The starting design was a 90-residue minibinder modelled against TrpR YerC/YecD from the Patescibacteria group.

Target sequence: MKKNELAYEFDPVLVALSKMDSKERIFEFMLDLLTEKEILEFSRRFEVAKMLDDGISYARIEKKTGMSSTTIARISKALNSENMGYRNALNIISGE

Starting design: SLPEEVLRELLGAGRRMLRDVAERGGTPAGRRRIRKAAMDASNEILQKGYARAADPAEKERVYQVFERHQRAMGDLFDVIEEAAERAANQ

Backbone model:
């Protein structure tokens, strides 16, 4: 499915998220929208994305997290994607 | 080819990182900052490569060059950190 088609289908969720005014409200929405397993998986992916962005090697990430190199490679590809989604998010939380 | 040009630029960024570590990488924090700057430079090279790619297959070839280079540089940086750690413990 193309990016524009995904954005169209997902737009009501995007609008809702963009209008929330606290991480508490966002988290409450995520608890209803996602399973606990999905929330934990997203948290782990973001942690690994941050480690990769900090230049930590696959070997050290594998040792610390237990993730396979294949899973780490998929996260690395997303980190370095043309979307810049991970990089923008990491810049926001790095403080500034 | 575009993948070869991207590789050449990435190798240049890697050489600059190694030179910077040798010249001013005396502390763990300093080496980490130098590594991070090199990661950012490599990503910029990749994004420019993506913008120049003619089709998705060429984008994939550019990415594979980037991925192999980044893994090698990560492994090399681990060796550098281990050597620096041993020297600090003597």
């Amino acid at each position: 499915m193309k990016k524009n088609e995904l954005a169209y289908e997902f737009d009501p969720v995007l609008v809702a998220l963009s209008k929330m005014d606290s991480k508490e409200r966002i988290f409450e929405f995520m608890l209803d929208l996602l399973t606990e397993k999905e929330i934990l998986e997203f948290s782990r992916r973001f942690e690994v994305a941050k480690m990769l962005d900090d230049g930590i090697s696959y070997a050290r990430i594998e040792k610390k997290t237990g993730m396979s190199s294949t899973t780490i490679a998929r996260i690395s590809k997303a980190l370095n994607s043309e979307n810049m989604g991970y990089r923008n998010a990491l810049n926001i939380i790095s403080g500034e | 080819s575009l993948p070869e040009e991207v590789l050449r630029e990435l190798l240049g960024a890697g050489r600059r990182m190694l030179r910077d570590v040798a010249e001013r990488g005396g502390t763990p924090a300093g080496r980490r900052r130098i590594r991070k700057a090199a990661m950012d430079a490599s990503n910029e090279i990749l994004q420019k490569g993506y913008a120049r790619a003619a089709d998705p297959a060429e984008k994939e070839r550019v990415y594979q060059v980037f991925e192999r280079h980044q893994r090698a540089m990560g492994d090399l940086f681990d060796v550098i950190e281990e050597a620096a750690e041993r020297a600090a413990n003597q």

The binder lay against the target with its second and third helices. Helix 2 ran from the target's Asp53–Gly55 turn to its Asn80, Glu82 and Arg87, while helix 3 met target Ser57, Tyr58, Arg60, Lys77, Asn80 and Glu82. All structures and effects on binding were computed rather than measured. Each trial mutated the best binder so far, termed the parent.

## Trial 1: position 66

The mutation p.Phe66Tyr added a hydroxyl to a helix 3 ring that rested against target Asn80. Predicted affinity was essentially unchanged, and the parent was retained. Tyrosine preserved the packing and hydrogen-bonded to Asn80, but a bond between polar groups may only repay the cost of removing their water.

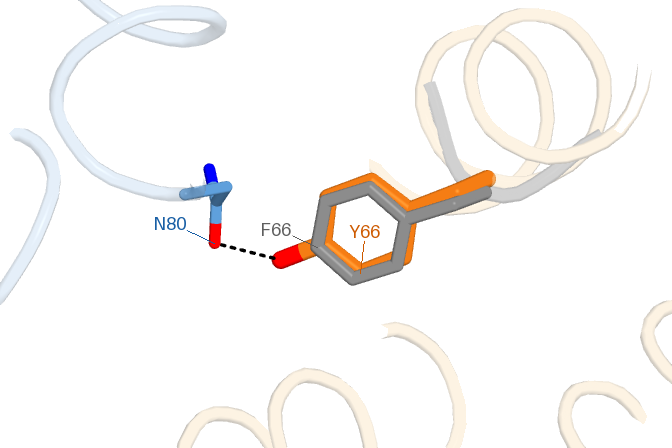
Close-up of p.Phe66Tyr beside target Asn80, with the old side chain in gray, the new one in orange and the target in blue. Here and below, any dashes link polar atoms that lie close in one sampled model; some don't hold up in repeat predictions, and the text doesn't count them.

## Trial 2: position 78

In helix 3, p.Asp78Leu replaced a carboxylate that hydrogen-bonded to target Ser57 and formed a salt bridge with target Arg60. The variant had lower predicted affinity and was discarded. Leucine still touched Arg60 but could make neither polar interaction, a loss that a new bridge from binder Glu81 to Arg60 apparently did not offset.

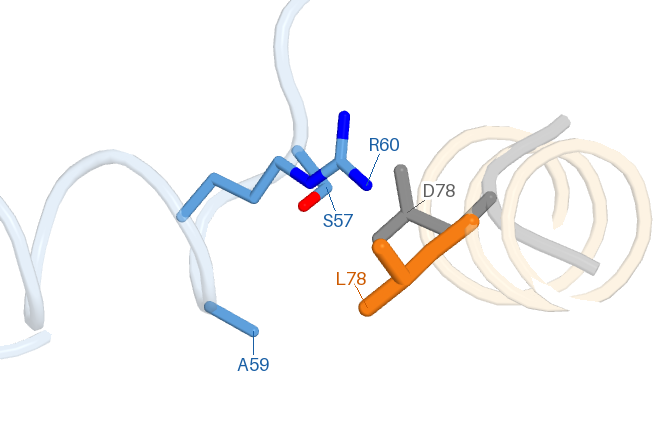
The p.Asp78Leu mutation with target Ser57, Ala59 and Arg60.

## Trial 3: position 50

Tyr50, in helix 2, lay against target Glu82 and was exchanged by p.Tyr50Arg. The prediction hardly moved, so the parent stood. Arginine maintained that contact and added a hydrogen bond to the backbone of target Asn80, without evident benefit in this background.

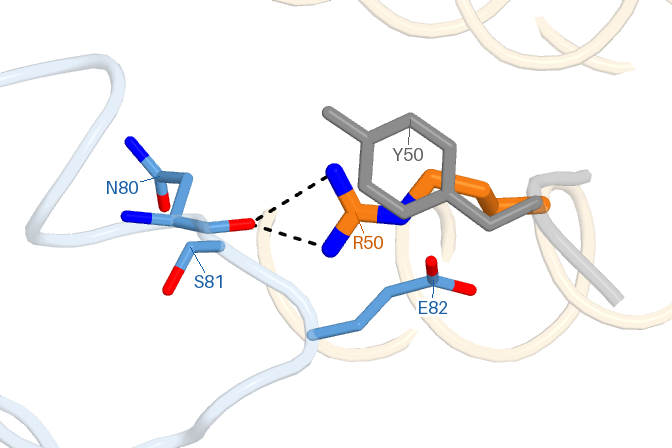
Target Asn80, Ser81 and Glu82 around p.Tyr50Arg.

## Trial 4: position 40

The p.Asp40Glu mutation lengthened a helix 2 acid that paired with target Arg87 but also sat near the like-charged target Asp53. It was neutral for predicted affinity and was not kept. Glutamate made no stable contact, so the loss of attraction and relief of repulsion may have cancelled.

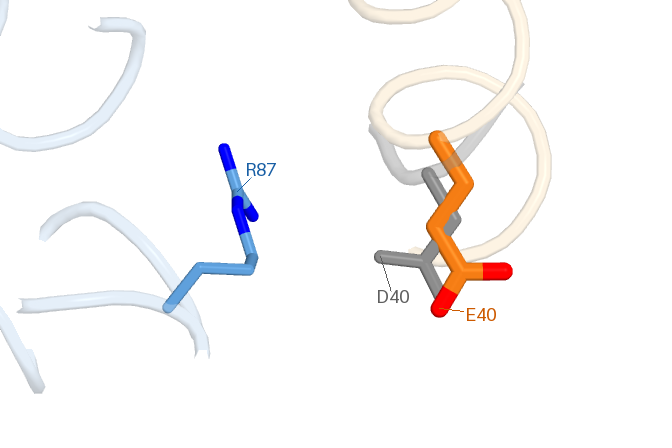
The p.Asp40Glu mutation near target Arg87.

## Trial 5: positions 43 and 78

In p.Asn43His/p.Asp78Glu, the helix 2 asparagine had hydrogen-bonded to target Asn80 and touched Arg87, while the aspartate had engaged target Ser57 and Arg60. The pair was expected to reduce affinity and was dropped. Histidine packed against target Asn80, Met84 and Arg87, and glutamate retained the Arg60 salt bridge. The hydrogen bonds to Asn80 and Ser57 both disappeared, however, and either loss could have contributed.

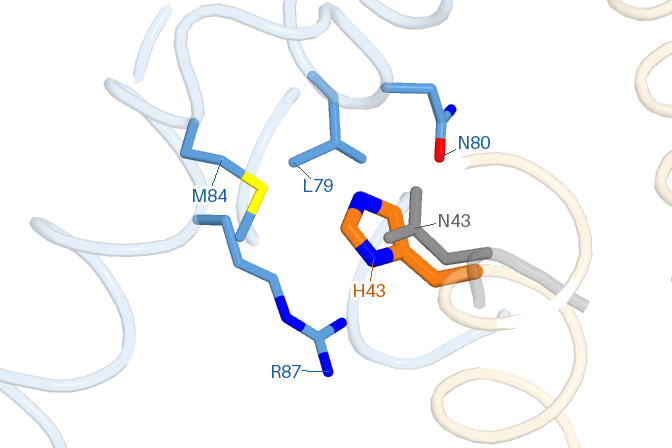
The p.Asn43His mutation among target Leu79, Asn80, Met84 and Arg87.

## Trial 6: positions 43 and 48

The pair p.Asn43Phe/p.Lys48Arg altered the asparagine facing target Asn80 and Arg87, along with a helix 2 lysine that made no stable target contact. Predicted affinity was higher, and this variant became the parent. Phenylalanine lay across target Asn80, Met84 and Arg87, whereas Arg48 stayed clear. An aromatic ring plausibly suits the methionine and the arginine's flat guanidinium group, although neither mutation was tested alone.

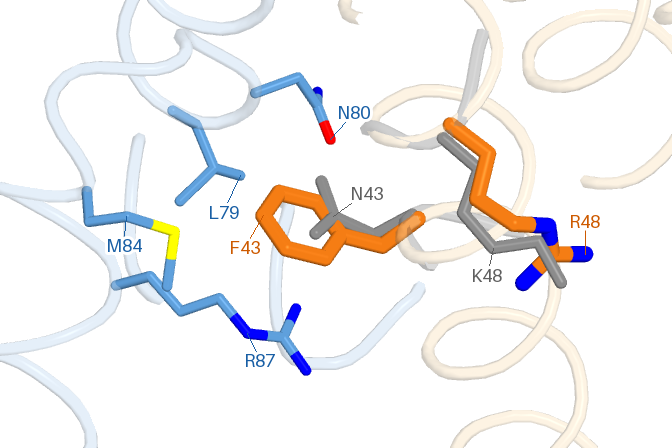
The p.Asn43Phe/p.Lys48Arg mutations with target Leu79, Asn80, Met84 and Arg87.

## Trial 7: position 63

Tyr63, in helix 3, packed against target Lys77 and hydrogen-bonded to its backbone before p.Tyr63His was introduced. No appreciable change in affinity was predicted, and tyrosine was kept. Histidine preserved the packing without the bond, suggesting that the bond was dispensable.

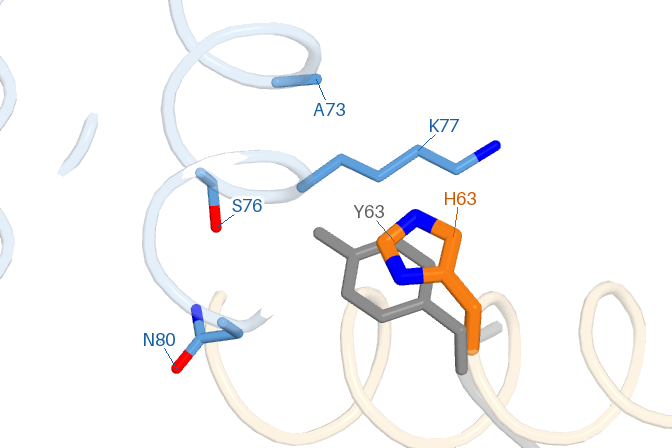
The p.Tyr63His mutation beside target Ala73, Ser76, Lys77 and Asn80.

## Trial 8: positions 36 and 60

Two charges were replaced in p.Lys36Leu/p.Glu60Phe. Lys36 had bridged to target Asp53, close to the like-charged Arg87, and Glu60 to target Lys77. The variant was rejected with much lower predicted affinity. It could not be placed reliably on the target, so its contacts were unknown. Replacing both salt bridges with hydrophobic side chains was a plausible cause.

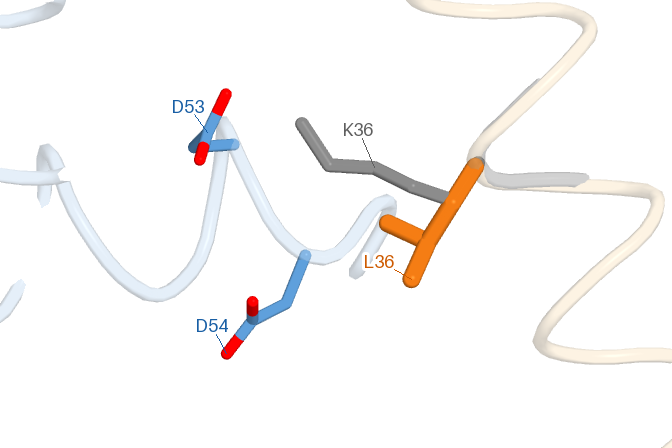
The p.Lys36Leu mutation, overlaid on the parent's pose, near target Asp53 and Asp54.

## Trial 9: position 50

The p.Tyr50Arg mutation was repeated in the parent carrying Phe43 and Arg48, where tyrosine still lay against target Glu82. This time it was expected to enhance affinity and was carried forward. Arginine again touched Glu82 and bonded to the target Asn80 backbone, while binder Leu46 and Gln47 loosened their hold on Asn80. A positive charge near Glu82 is chemically reasonable, but the contacts did not explain the difference from trial 3.

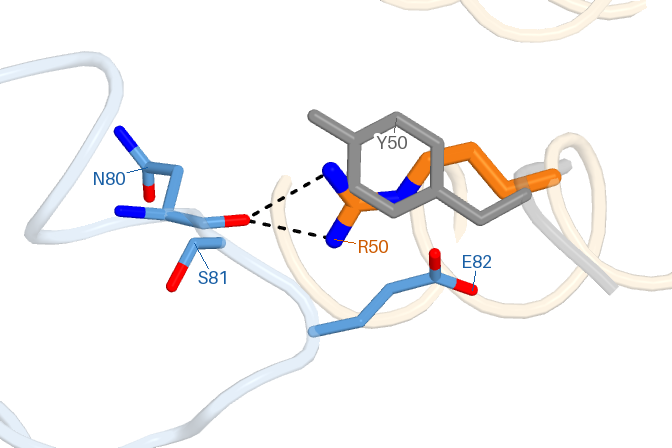
The p.Tyr50Arg mutation beside target Asn80, Ser81 and Glu82.

## Trial 10: positions 50 and 78

With p.Arg50Tyr/p.Asp78Trp, aromatic residues replaced the arginine at target Asn80 and Glu82 and the aspartate at target Ser57 and Arg60. Predicted affinity fell sharply, leaving the parent in place. Tyrosine touched only Glu82. Tryptophan packed against Arg60 and bonded to the target Gly55 backbone, but lacked the salt bridge and Ser57 bond. Both mutations probably contributed, given trials 2 and 9.

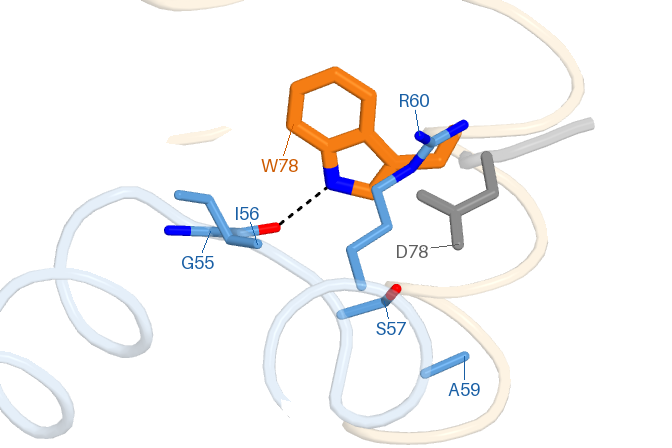
The p.Asp78Trp mutation with target Gly55, Ile56, Ser57, Ala59 and Arg60.

## Trial 11: position 70

Gln70, a helix 3 residue without a stable target contact, underwent p.Gln70Arg. The variant showed higher predicted affinity and replaced the parent. Arginine hydrogen-bonded to the backbone of target Leu52 and Ile56 and packed against Gly55, while binder Arg35 and Lys36 gained contacts on the same turn. Its length and multiple donors probably suited the exposed carbonyls where this target helix ends.

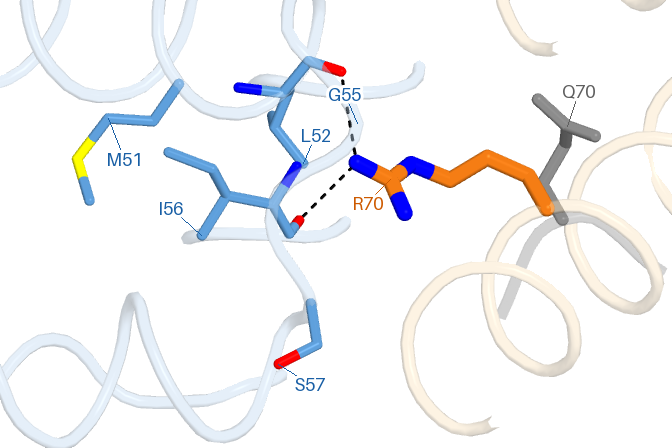
The p.Gln70Arg mutation with target Met51, Leu52, Gly55, Ile56 and Ser57.

## Trial 12: position 60

The p.Glu60Asp mutation shortened the helix 3 acid paired with target Lys77. Predicted affinity remained comparable, and glutamate was retained. Aspartate scarcely reached the lysine, implying that a close salt bridge mattered little, at least while the negative charge remained.

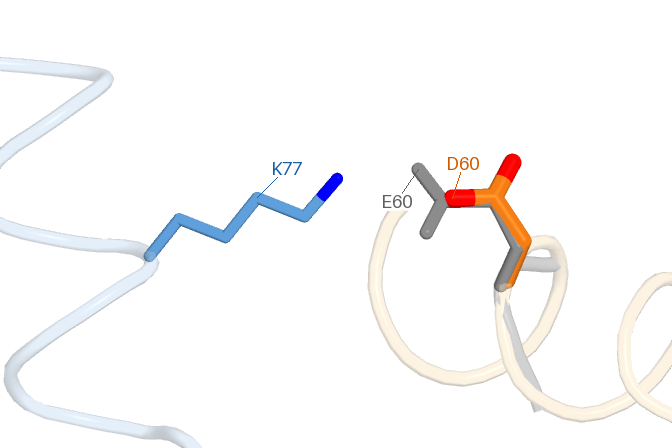
The p.Glu60Asp mutation opposite target Lys77.

## Trial 13: position 67

Glu67, on the same helix, hydrogen-bonded to target Tyr58 and Ser76 and was shortened by p.Glu67Asp. This left both predicted affinity and the choice of parent unchanged. Aspartate only grazed the two residues, so these bonds appeared to contribute little.

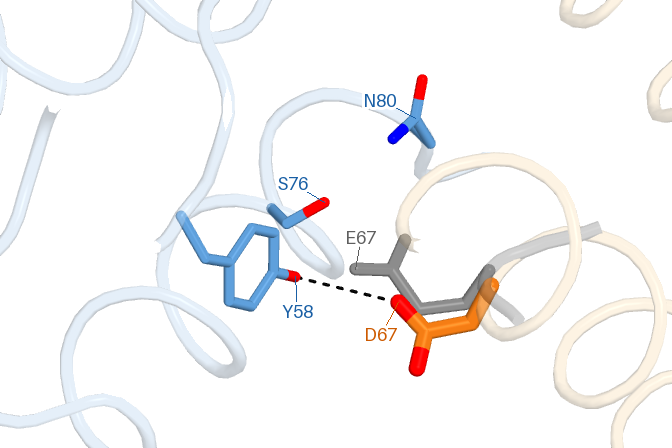
Target Tyr58, Ser76 and Asn80 around p.Glu67Asp.

## Trial 14: positions 63 and 70

In p.Tyr63Val/p.Arg70Gln, the ring against target Lys77 and the arginine bonded to target Leu52 and Ile56 were both replaced. Predicted affinity was far lower, and the variant was set aside. Valine made no stable contact, and glutamine merely brushed target Asn80. The reversion presumably surrendered the gain of trial 11, and losing the ring, which histidine had preserved, may have added to the cost.

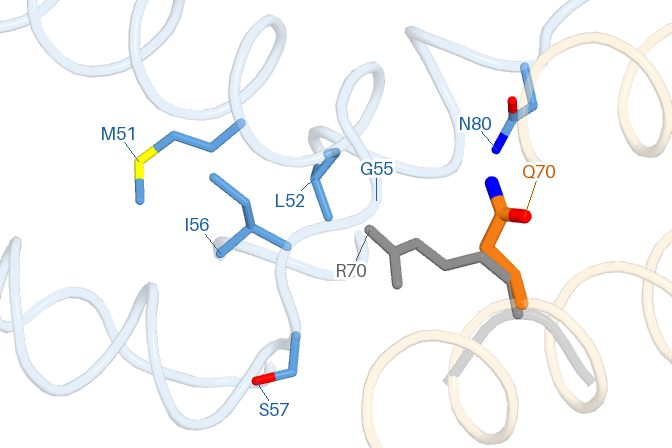
The p.Arg70Gln mutation with target Met51, Leu52, Gly55, Ile56, Ser57 and Asn80.

## Trial 15: position 46

Leu46, in helix 2, was only in marginal contact with target Asn80 when p.Leu46Lys was applied. The mutation was expected to reduce affinity greatly and was not adopted. Lysine packed against Asn80 and bonded to its backbone, while binder Arg50 lost that bond and formed a salt bridge with target Glu82. The contacts alone did not account for so large a penalty, but partly burying a charge near Arg50 may have been costly.

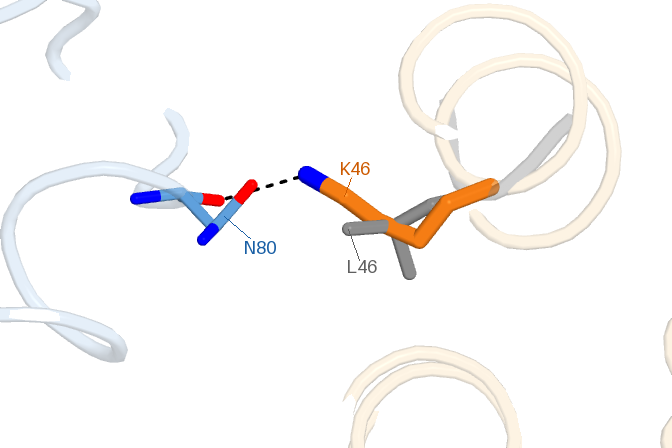
The p.Leu46Lys mutation beside target Asn80.

## Trial 16: positions 35 and 39

The helix 2 pair p.Arg35Ile/p.Met39Arg changed two residues resting on target Gly55. Arg35 had also bonded to the target Asp54 backbone and lain near the like-charged Arg60. A large drop in affinity was predicted, and the parent remained. Isoleucine made no stable contact. Arg39 touched Gly55 and bonded to the target Leu52 backbone, which binder Arg70 relinquished. Competition between these arginines, loss of Arg35, or both may have been responsible.

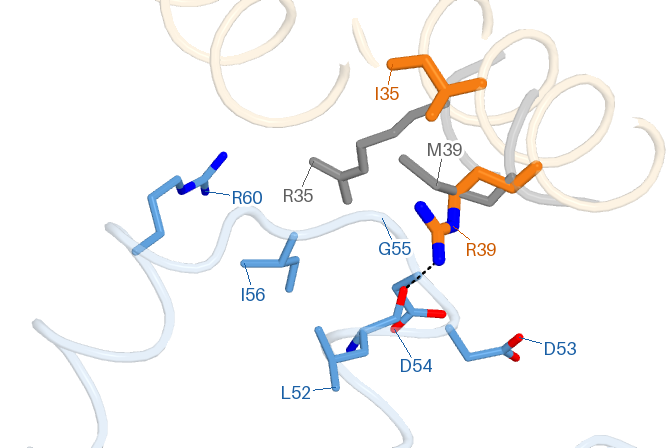
The p.Arg35Ile/p.Met39Arg mutations with target Leu52 through Ile56 and Arg60.

## Trial 17: positions 35 and 78

The mutations p.Arg35Thr/p.Asp78Asn neutralised the arginine at target Asp54 and Gly55 and the aspartate at target Ser57 and Arg60. Predicted affinity was lower, so neither was kept. Threonine hardly reached Asp54. Asparagine touched Ser57 without bonding to it, and made a hydrogen bond to Arg60 in place of the salt bridge. Weakening at either site could explain the result.

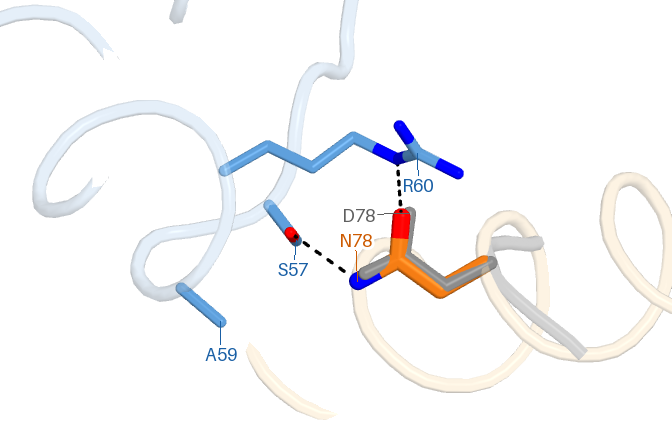
The p.Asp78Asn mutation with target Ser57, Ala59 and Arg60.

## The final design and the target's preferences

The best design, from trial 11, carried p.Asn43Phe/p.Lys48Arg/p.Tyr50Arg/p.Gln70Arg. Its interface was modelled with confidence, and its predicted affinity was much higher than at the start.

Final design: SLPEEVLRELLGAGRRMLRDVAERGGTPAGRRRIRKAAMDASFEILQRGRARAADPAEKERVYQVFERHRRAMGDLFDVIEEAAERAANQ

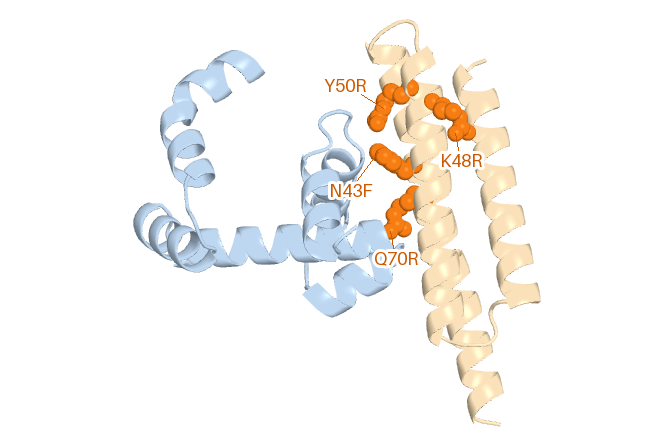
The final complex, with the target in pale blue, the binder in pale orange and the mutated side chains as orange spheres.

The predictions favored arginine at binder position 70, donating hydrogen bonds to the backbone of target Leu52 and Ile56. They also favored aspartate at 78, facing target Ser57 and Arg60; every variant that replaced it lost the Ser57 bond and fared worse, although only leucine was tested alone. Around target Asn80, the preferred arrangement was phenylalanine at 43, reaching Met84 and Arg87, with leucine at 46 and arginine at 50. That arginine helped only once Phe43 and Arg48 were present.

Evidence from paired mutations more tentatively supported Arg35, Lys36 and Met39 along the target's Asp53–Gly55 turn, and a ring at 63 against target Lys77. Conservative exchanges at 40, 60, 66 and 67 made little difference. The predictions argued against lysine at 46 and against stripping the charges from 36 and 60 together, and they cautioned against adding a donor that competes for a backbone site the binder already occupies.